# Mutating a minibinder against a Frankiaceae DUF6314 protein

The target is a DUF6314 family protein from Frankiaceae, possibly a single domain of it: MTQPSEQAPSDGYAAAAFVRLEGTWVLHRTISGIGTMEGEAVFGKLPSGVLRYREEGNLHLHSGYSGPAFREYYYLLEGNFIRVTFADVPPGERTFVNLRPERGDGDTFAAGGVHHCGPDVHSATYHFADESLAIMVEVRGPETNYTVHSVLTRRSNPADCLSSARHREMRGRAA

The starting design is a 66-residue minibinder: MVELLGLDVERLPDGRVEADIEIASPAFEPITFRVDASRLEEWLAQFDFSPESLGEIRRRVAEAEQ

Here is the predicted structure of the unmutated complex.
């Protein structure tokens, strides 16, 4: 136990990326083979320090259907990692990915993570910048092949973060 | 065929019925749709549901409308 890791320069990158997440973002998403989504995403800080991620918007299917959709995650800062967990259970209980941010070009960070879901592999790539967050998820498996590309850009209207409207939470998935 | 992962149906204060319906398939990530009951059949037509799932969704929405 005599030496710190040579990877010590990545210490603090997770915290730096994490602290930039809080707030309200404009969301644009492309889901290969199904459509696009535009809306708003909010990282709201809970008393525990966990960030509750909630996105809401309109999904535009290739079929022509358009209607509201939403999704939630929790983000947890854990040492040199940002852990992203599913929101159908309490924070930290069901992990999507663990991200270890590394310094990118300029004042940016990048991280990748992999989630195994049965025979399917979800490969996520996050790019953190001051005014934007880009997330690419590729899902590949025997019967599965799609890509989700999300771009969040910082909204300049801070009043959104005081909204008292609660959306219904889906608890206890149908399974 | 899509898989029904979650279903939450609510009658709102203004009397409208709204369903939050989470589905997944091999072709896309799980997505939760917020569907007004007046548009339920239009939304259901977008996906290939099992008869069991169709029945459950329709039943829950009809119950909330009463």

The site lies along the target's β-strands. The binder's third strand pairs with one of them, making backbone hydrogen bonds from Thr32 to target Phe70 and from Arg34 to target Pro68. Binder Glu42, Trp43 and Gln46, in the first helix, gather around target Tyr65, while binder Phe33 and Phe47 cover target Leu59 and Leu61. Acidic residues on the binder's first two strands meet target Arg168, and binder Glu29 reaches from a loop to target Arg71 and Tyr146.

All structures and binding outcomes here come from models, and none has been measured. Each candidate is built on and compared with the baseline, meaning the best design so far.

## E22I

With E22I, the binder is predicted to underperform the baseline by a wide margin. Binder Glu22, on the second strand, only grazes target Met170 and Arg173, and isoleucine makes no lasting contact. Elsewhere, binder Ala27 replaces Glu29 in hydrogen bonding to target Tyr146, and Glu29 settles against target Phe86. These changes do not explain so large a drop, and the baseline keeps Glu22.

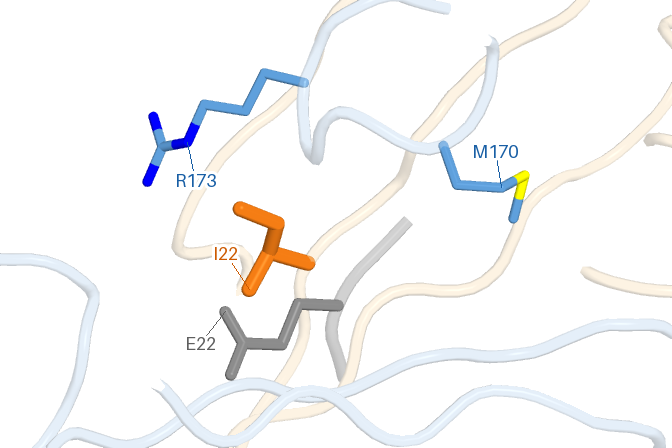
E22I near target Met170 and Arg173, with the old side chain in gray, the new one in orange and target residues in blue. Each close-up shows one of several predicted models, with close polar atoms joined by dashes; the text goes by what most predictions agree on, which may be fewer bonds.

## D8N/V35R

For the D8N/V35R variant, predicted affinity falls sharply, and the model finds no reliable way to dock it. Binder Asp8 forms a salt bridge with target Arg168 that neutral asparagine cannot keep. Binder Val35 lightly brushes target Tyr65, and arginine there puts a long, charged side chain into the pairing strand. Either mutation could be responsible, and neither is kept.

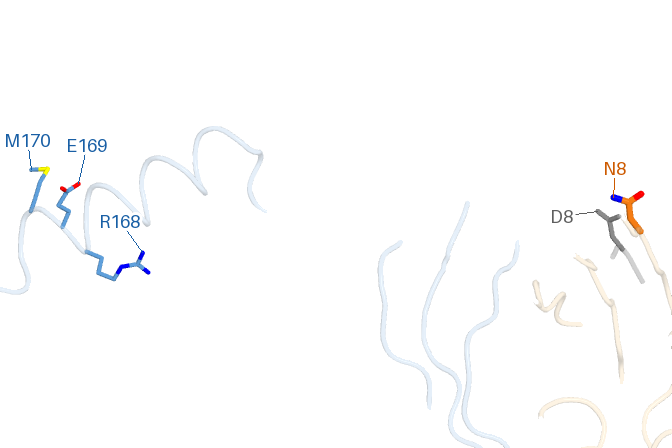
D8N with target Arg168, Glu169 and Met170.

## A19T/Q46E

If A19T/Q46E is tested, it should come out behind the baseline. Binder Ala19, on the second strand, hardly reaches target Arg168, and threonine has no steady partner. Glutamate at binder position 46 does what glutamine does, lying against target Leu61 and Tyr65 and hydrogen bonding to Ser63. Binder Glu29 meanwhile trades target Tyr146 for Phe96 and His122. The contacts reveal no clear cause, and the pair is dropped.

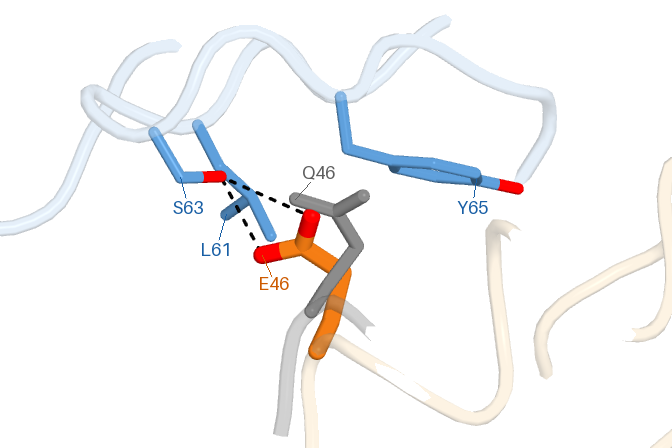
Q46E with target Leu61, Ser63 and Tyr65.

## P30G

P30G is predicted to outperform the baseline. Proline and glycine at this binder loop position both just skim target Arg71, so the interest lies in their neighbors. Binder Phe28 now rests on target Leu59. Binder Glu29 moves against target Phe86, giving up its salt bridge with Arg71 and its backbone hydrogen bond to Tyr146.

Proline restricts the backbone, whereas glycine allows many conformations. The added freedom plausibly lets the loop seat Phe28 on a hydrophobic surface. P30G joins the baseline.

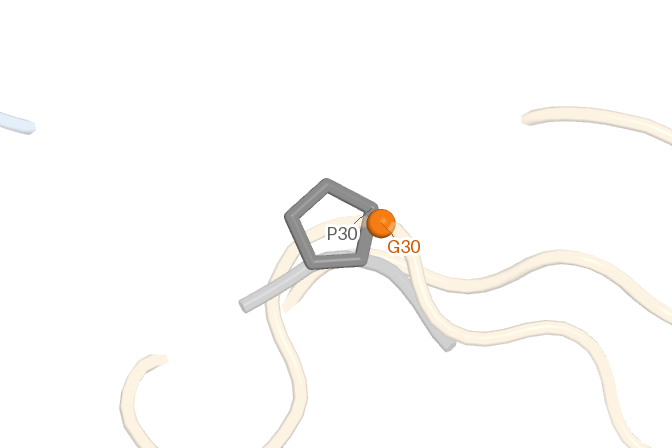
P30G, with the old binder laid onto the new pose and no target residue close enough to draw.

## W43F

For W43F, modelled affinity rises relative to the baseline. Both aromatic side chains pack from the binder's first helix onto target Tyr65. The smaller phenylalanine may fit more comfortably, although the contacts do not establish that. The gain comes even as binder Glu10 and Asp20 lose their salt bridges with target Arg168 and binder Arg34 approaches the positive target Arg171. Those exposed salt bridges therefore seem dispensable, and W43F is carried forward.

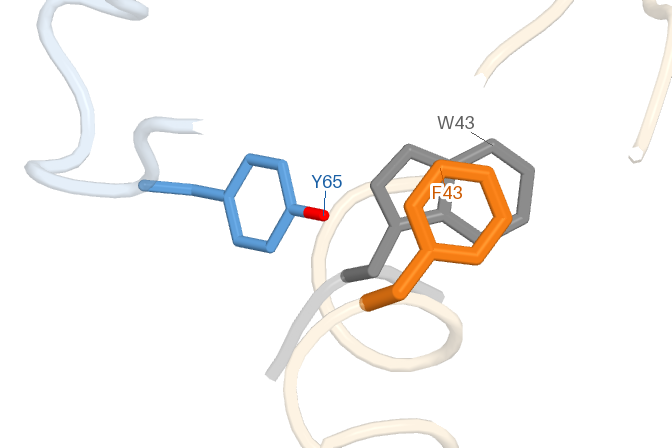
W43F beside target Tyr65.

## E29Y/Q46E

In a test, E29Y/Q46E should come out level with the baseline. Binder Glu29 by now hydrogen bonds to target His115 and His122, packs against Phe86, and makes a backbone hydrogen bond to Arg71. Tyrosine keeps the Arg71 and Phe86 contacts and exchanges the histidine bonds for packing on target Cys117. Binder Glu46 again preserves the glutamine's contacts, and binder Arg34 moves away from target Arg171. Gains and losses may cancel, so the baseline stands.

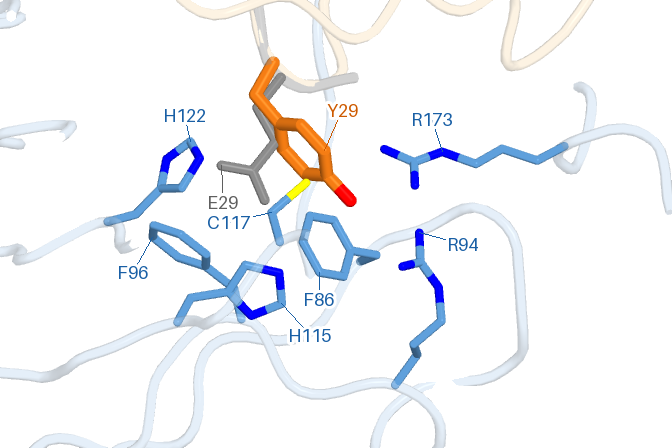
E29Y among target Phe86, Arg94, Phe96, His115, Cys117, His122 and Arg173.

## F28V

The F28V binder is expected to underperform the baseline. Binder Phe28 now reaches from its loop into a hydrophobic patch formed by target Ile31, Ile34, Leu59 and Leu61. Valine is also hydrophobic but apparently too short, as it holds none of these contacts. Binder Glu29 loses its bond to target His115 too. Binder Glu10 regains target Arg168, though binder Arg34 also nears that positive charge. Phe28 stays.

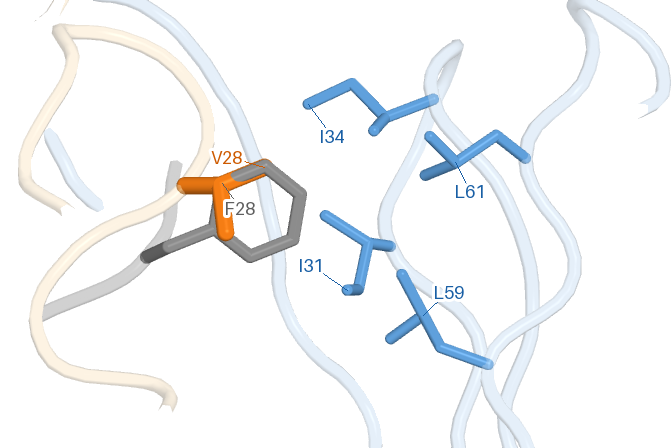
F28V facing target Ile31, Ile34, Leu59 and Leu61.

## F28E

With F28E, computed affinity falls below the baseline's. The glutamate leaves the hydrophobic patch for target Cys117, the binder shifts on the target, and binder Glu29 again loses target His115. Binder Arg34 packs on target Pro68 and clears Arg171, without making up the difference. Burying a carboxylate among leucines and isoleucines is costly, so this result and F28V together suggest that the position needs both reach and nonpolar character. The mutation is discarded.

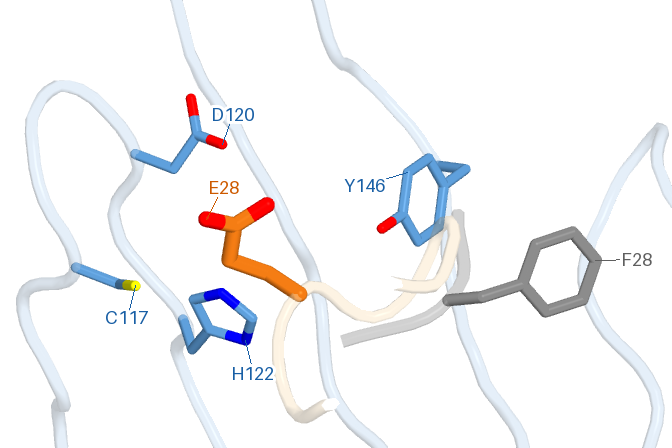
F28E with target Cys117, Asp120, His122 and Tyr146, the old binder laid onto the new pose.

## E29Q/R34V

If E29Q/R34V is tested, it should finish far behind the baseline, and no trustworthy complex emerges. E29Q removes the charge facing target His115 and His122. R34V shortens a strand residue that lies on target Phe70 and Arg171. Since the candidate with Tyr29 holds level, the lost negative charge alone seems an unlikely explanation, but the two mutations cannot be separated. Neither is retained.

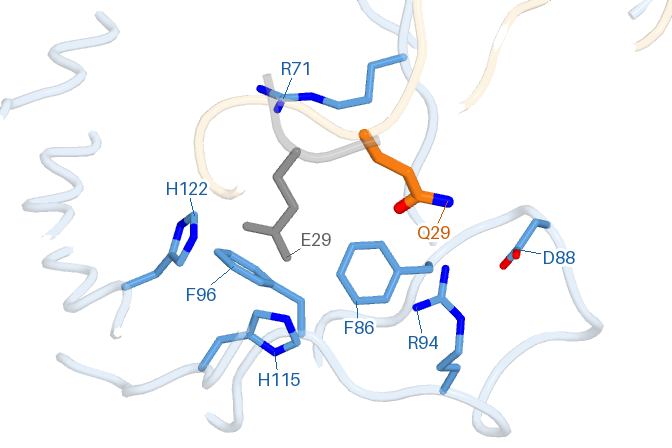
E29Q near target Arg71, Phe86, His115 and His122, with the variant laid onto the earlier design's pose.

## F47Y

The model has F47Y underperforming the baseline badly. Binder Phe47, just past the first helix, now makes only glancing contact with target Leu61, as does tyrosine. Yet the binder shifts, its Phe28 losing target Ile34 and its Glu29 losing target His115. The added hydroxyl may be hard to accommodate in nonpolar surroundings, disturbing how the loop sits. The baseline keeps Phe47.

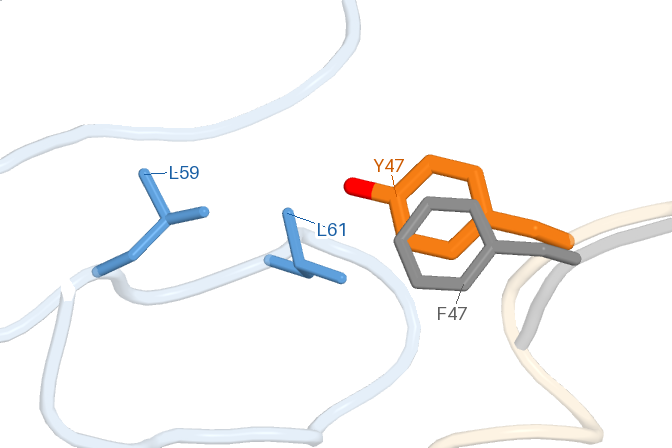
F47Y beside target Leu59 and Leu61.

## R34W/F43G

For R34W/F43G, predicted affinity drops steeply, and the binder's placement is too uncertain to read new contacts. Tryptophan puts a bulky ring on the binder strand beside target Pro68 and Phe70. Glycine removes the binder ring that packs on target Tyr65, and it also tends to destabilize helices. Both are plausible causes, and the baseline is unchanged.

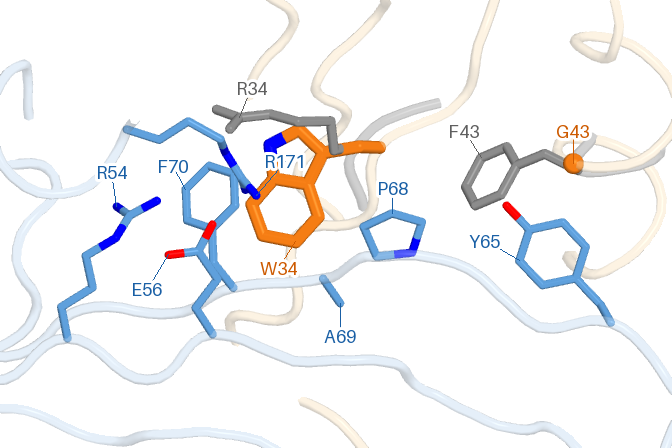
R34W/F43G near target Tyr65, Pro68, Phe70 and Arg171, with the variant laid onto the earlier design's pose.

## R34Q/R58K

Put to the test, R34Q/R58K should come out ahead of the baseline. Binder Arg34 sits close to target Arg54 and Arg171, where like charges repel. Glutamine removes that conflict, keeps the backbone hydrogen bond to target Pro68, and packs on Pro68 and Phe70. Binder Asp20 and Ile31 lose packing on target Phe70 and Ala69, respectively. Binder position 58, in the second helix, has no steady target contact as either arginine or lysine.

Charge relief is an attractive explanation, but nothing isolates it. Valine and tryptophan also remove the charge, and both belong to pairs that score far worse, so side-chain shape or the accompanying mutation must matter too. R34Q and R58K enter the baseline together.

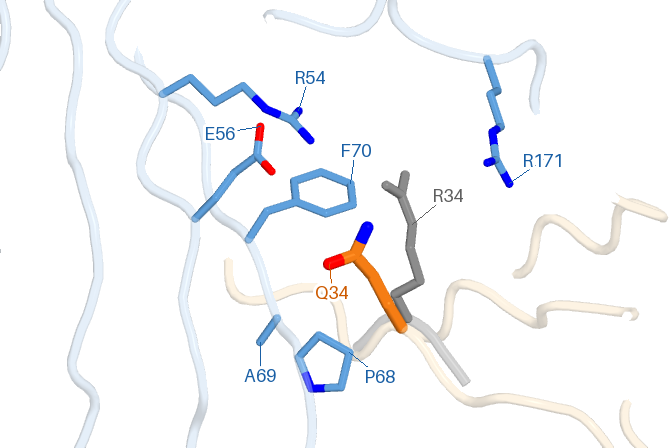
R34Q with target Arg54, Glu56, Pro68, Ala69, Phe70 and Arg171.

## L5Y

L5Y is predicted to perform like the baseline. Binder Leu5, on the first strand, has no lasting contact with the target, while tyrosine reaches far enough to hydrogen bond to target Asp88. A bond at the rim competes with water, which may be why it adds so little. It is not adopted.

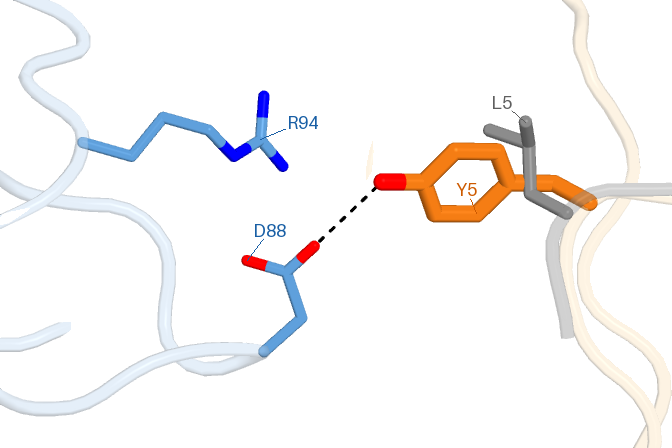
L5Y near target Asp88 and Arg94.

## L5I

For L5I, expected affinity stays level. Isoleucine's branched shape generally suits a strand, but like leucine it stays clear of the target. The binder keeps Leu5.

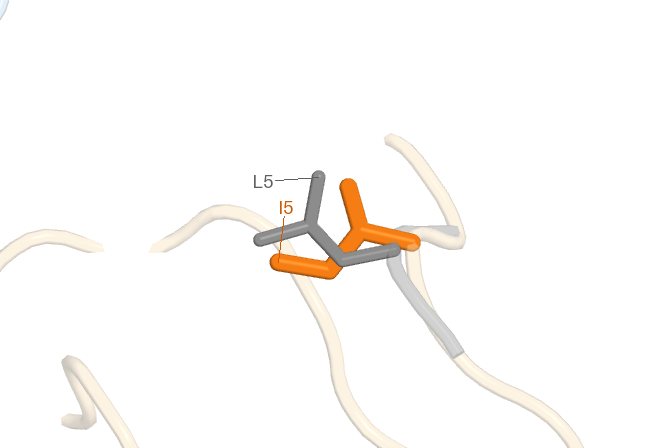
L5I, with no target residue close enough to draw.

## L12E

If tested, L12E should roughly match the baseline. Neither leucine nor glutamate at this spot on the binder's first strand engages the target steadily. The new negative charge finds no partner among the target's arginines, and it is not carried forward.

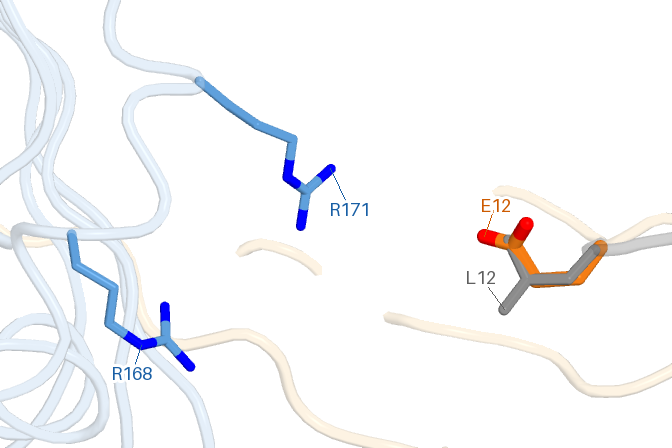
L12E with target Arg168 and Arg171.

## L5R/E22L

The L5R/E22L binder is computed to perform much like the baseline. Binder Arg5 forms a salt bridge with target Asp88 but also approaches target Arg94, so attraction and repulsion may offset each other. Binder position 22 stays out of contact, and binder Glu29 loses target His115. Given this result, the earlier E22I penalty may reflect isoleucine itself or the earlier baseline more than a need for glutamate. The pair is left out.

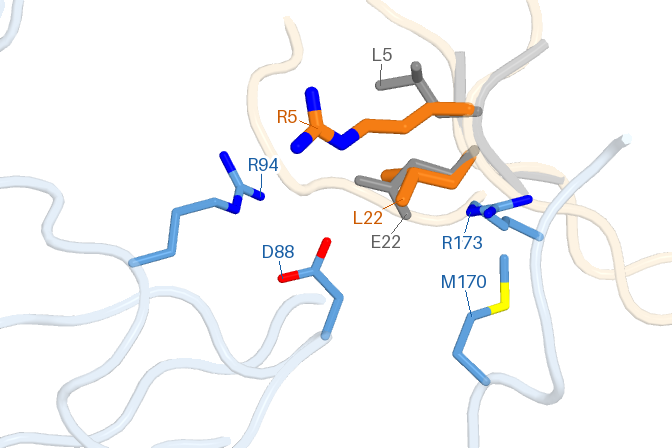
L5R/E22L with target Asp88, Arg94, Met170 and Arg173.

## What this target wants from a binder

The best design overall carries P30G/R34Q/W43F/R58K: MVELLGLDVERLPDGRVEADIEIASPAFEGITFQVDASRLEEFLAQFDFSPESLGEIKRRVAEAEQ

It is predicted to bind far better than the starting design, and its interface is modelled with confidence.

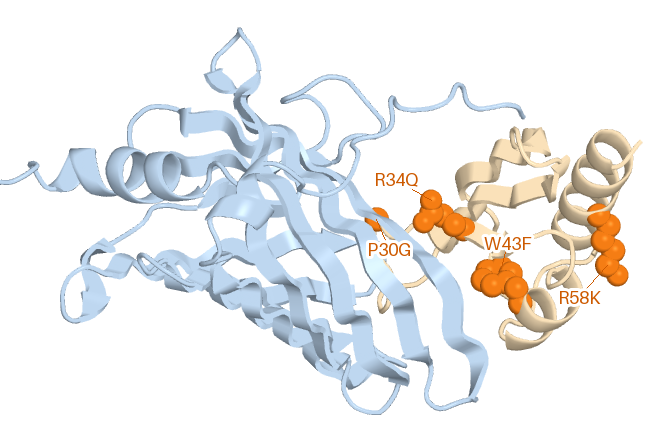
The final complex, with the target in pale blue, the binder in pale orange and side chains that differ from the start as orange spheres.

The predictions favor a binder that pairs its strand, at positions 32 and 34, with target Phe70 and Pro68. They favor neutral glutamine at 34, near the target's arginines, though that evidence comes paired with R58K. In the preceding loop, they favor a large hydrophobic residue, Phe28, on target Ile31, Ile34, Leu59 and Leu61, with flexible Gly30 close by. Binder Glu29 hydrogen bonds to target His115 and His122, although tyrosine appears tolerable there alongside Q46E. In the helix, phenylalanine is preferred to tryptophan at 43, sharing target Tyr65 with binder Glu42 and Gln46.

The predictions argue against a short or charged residue at binder position 28, tyrosine at 47 and, in the starting background, isoleucine at 22. They also disfavor D8N/V35R, A19T/Q46E, E29Q/R34V and R34W/F43G as pairs. New polar or charged side chains at peripheral positions 5 and 12 bring no computed benefit, so the features to protect are the paired strand and the nonpolar packing around it.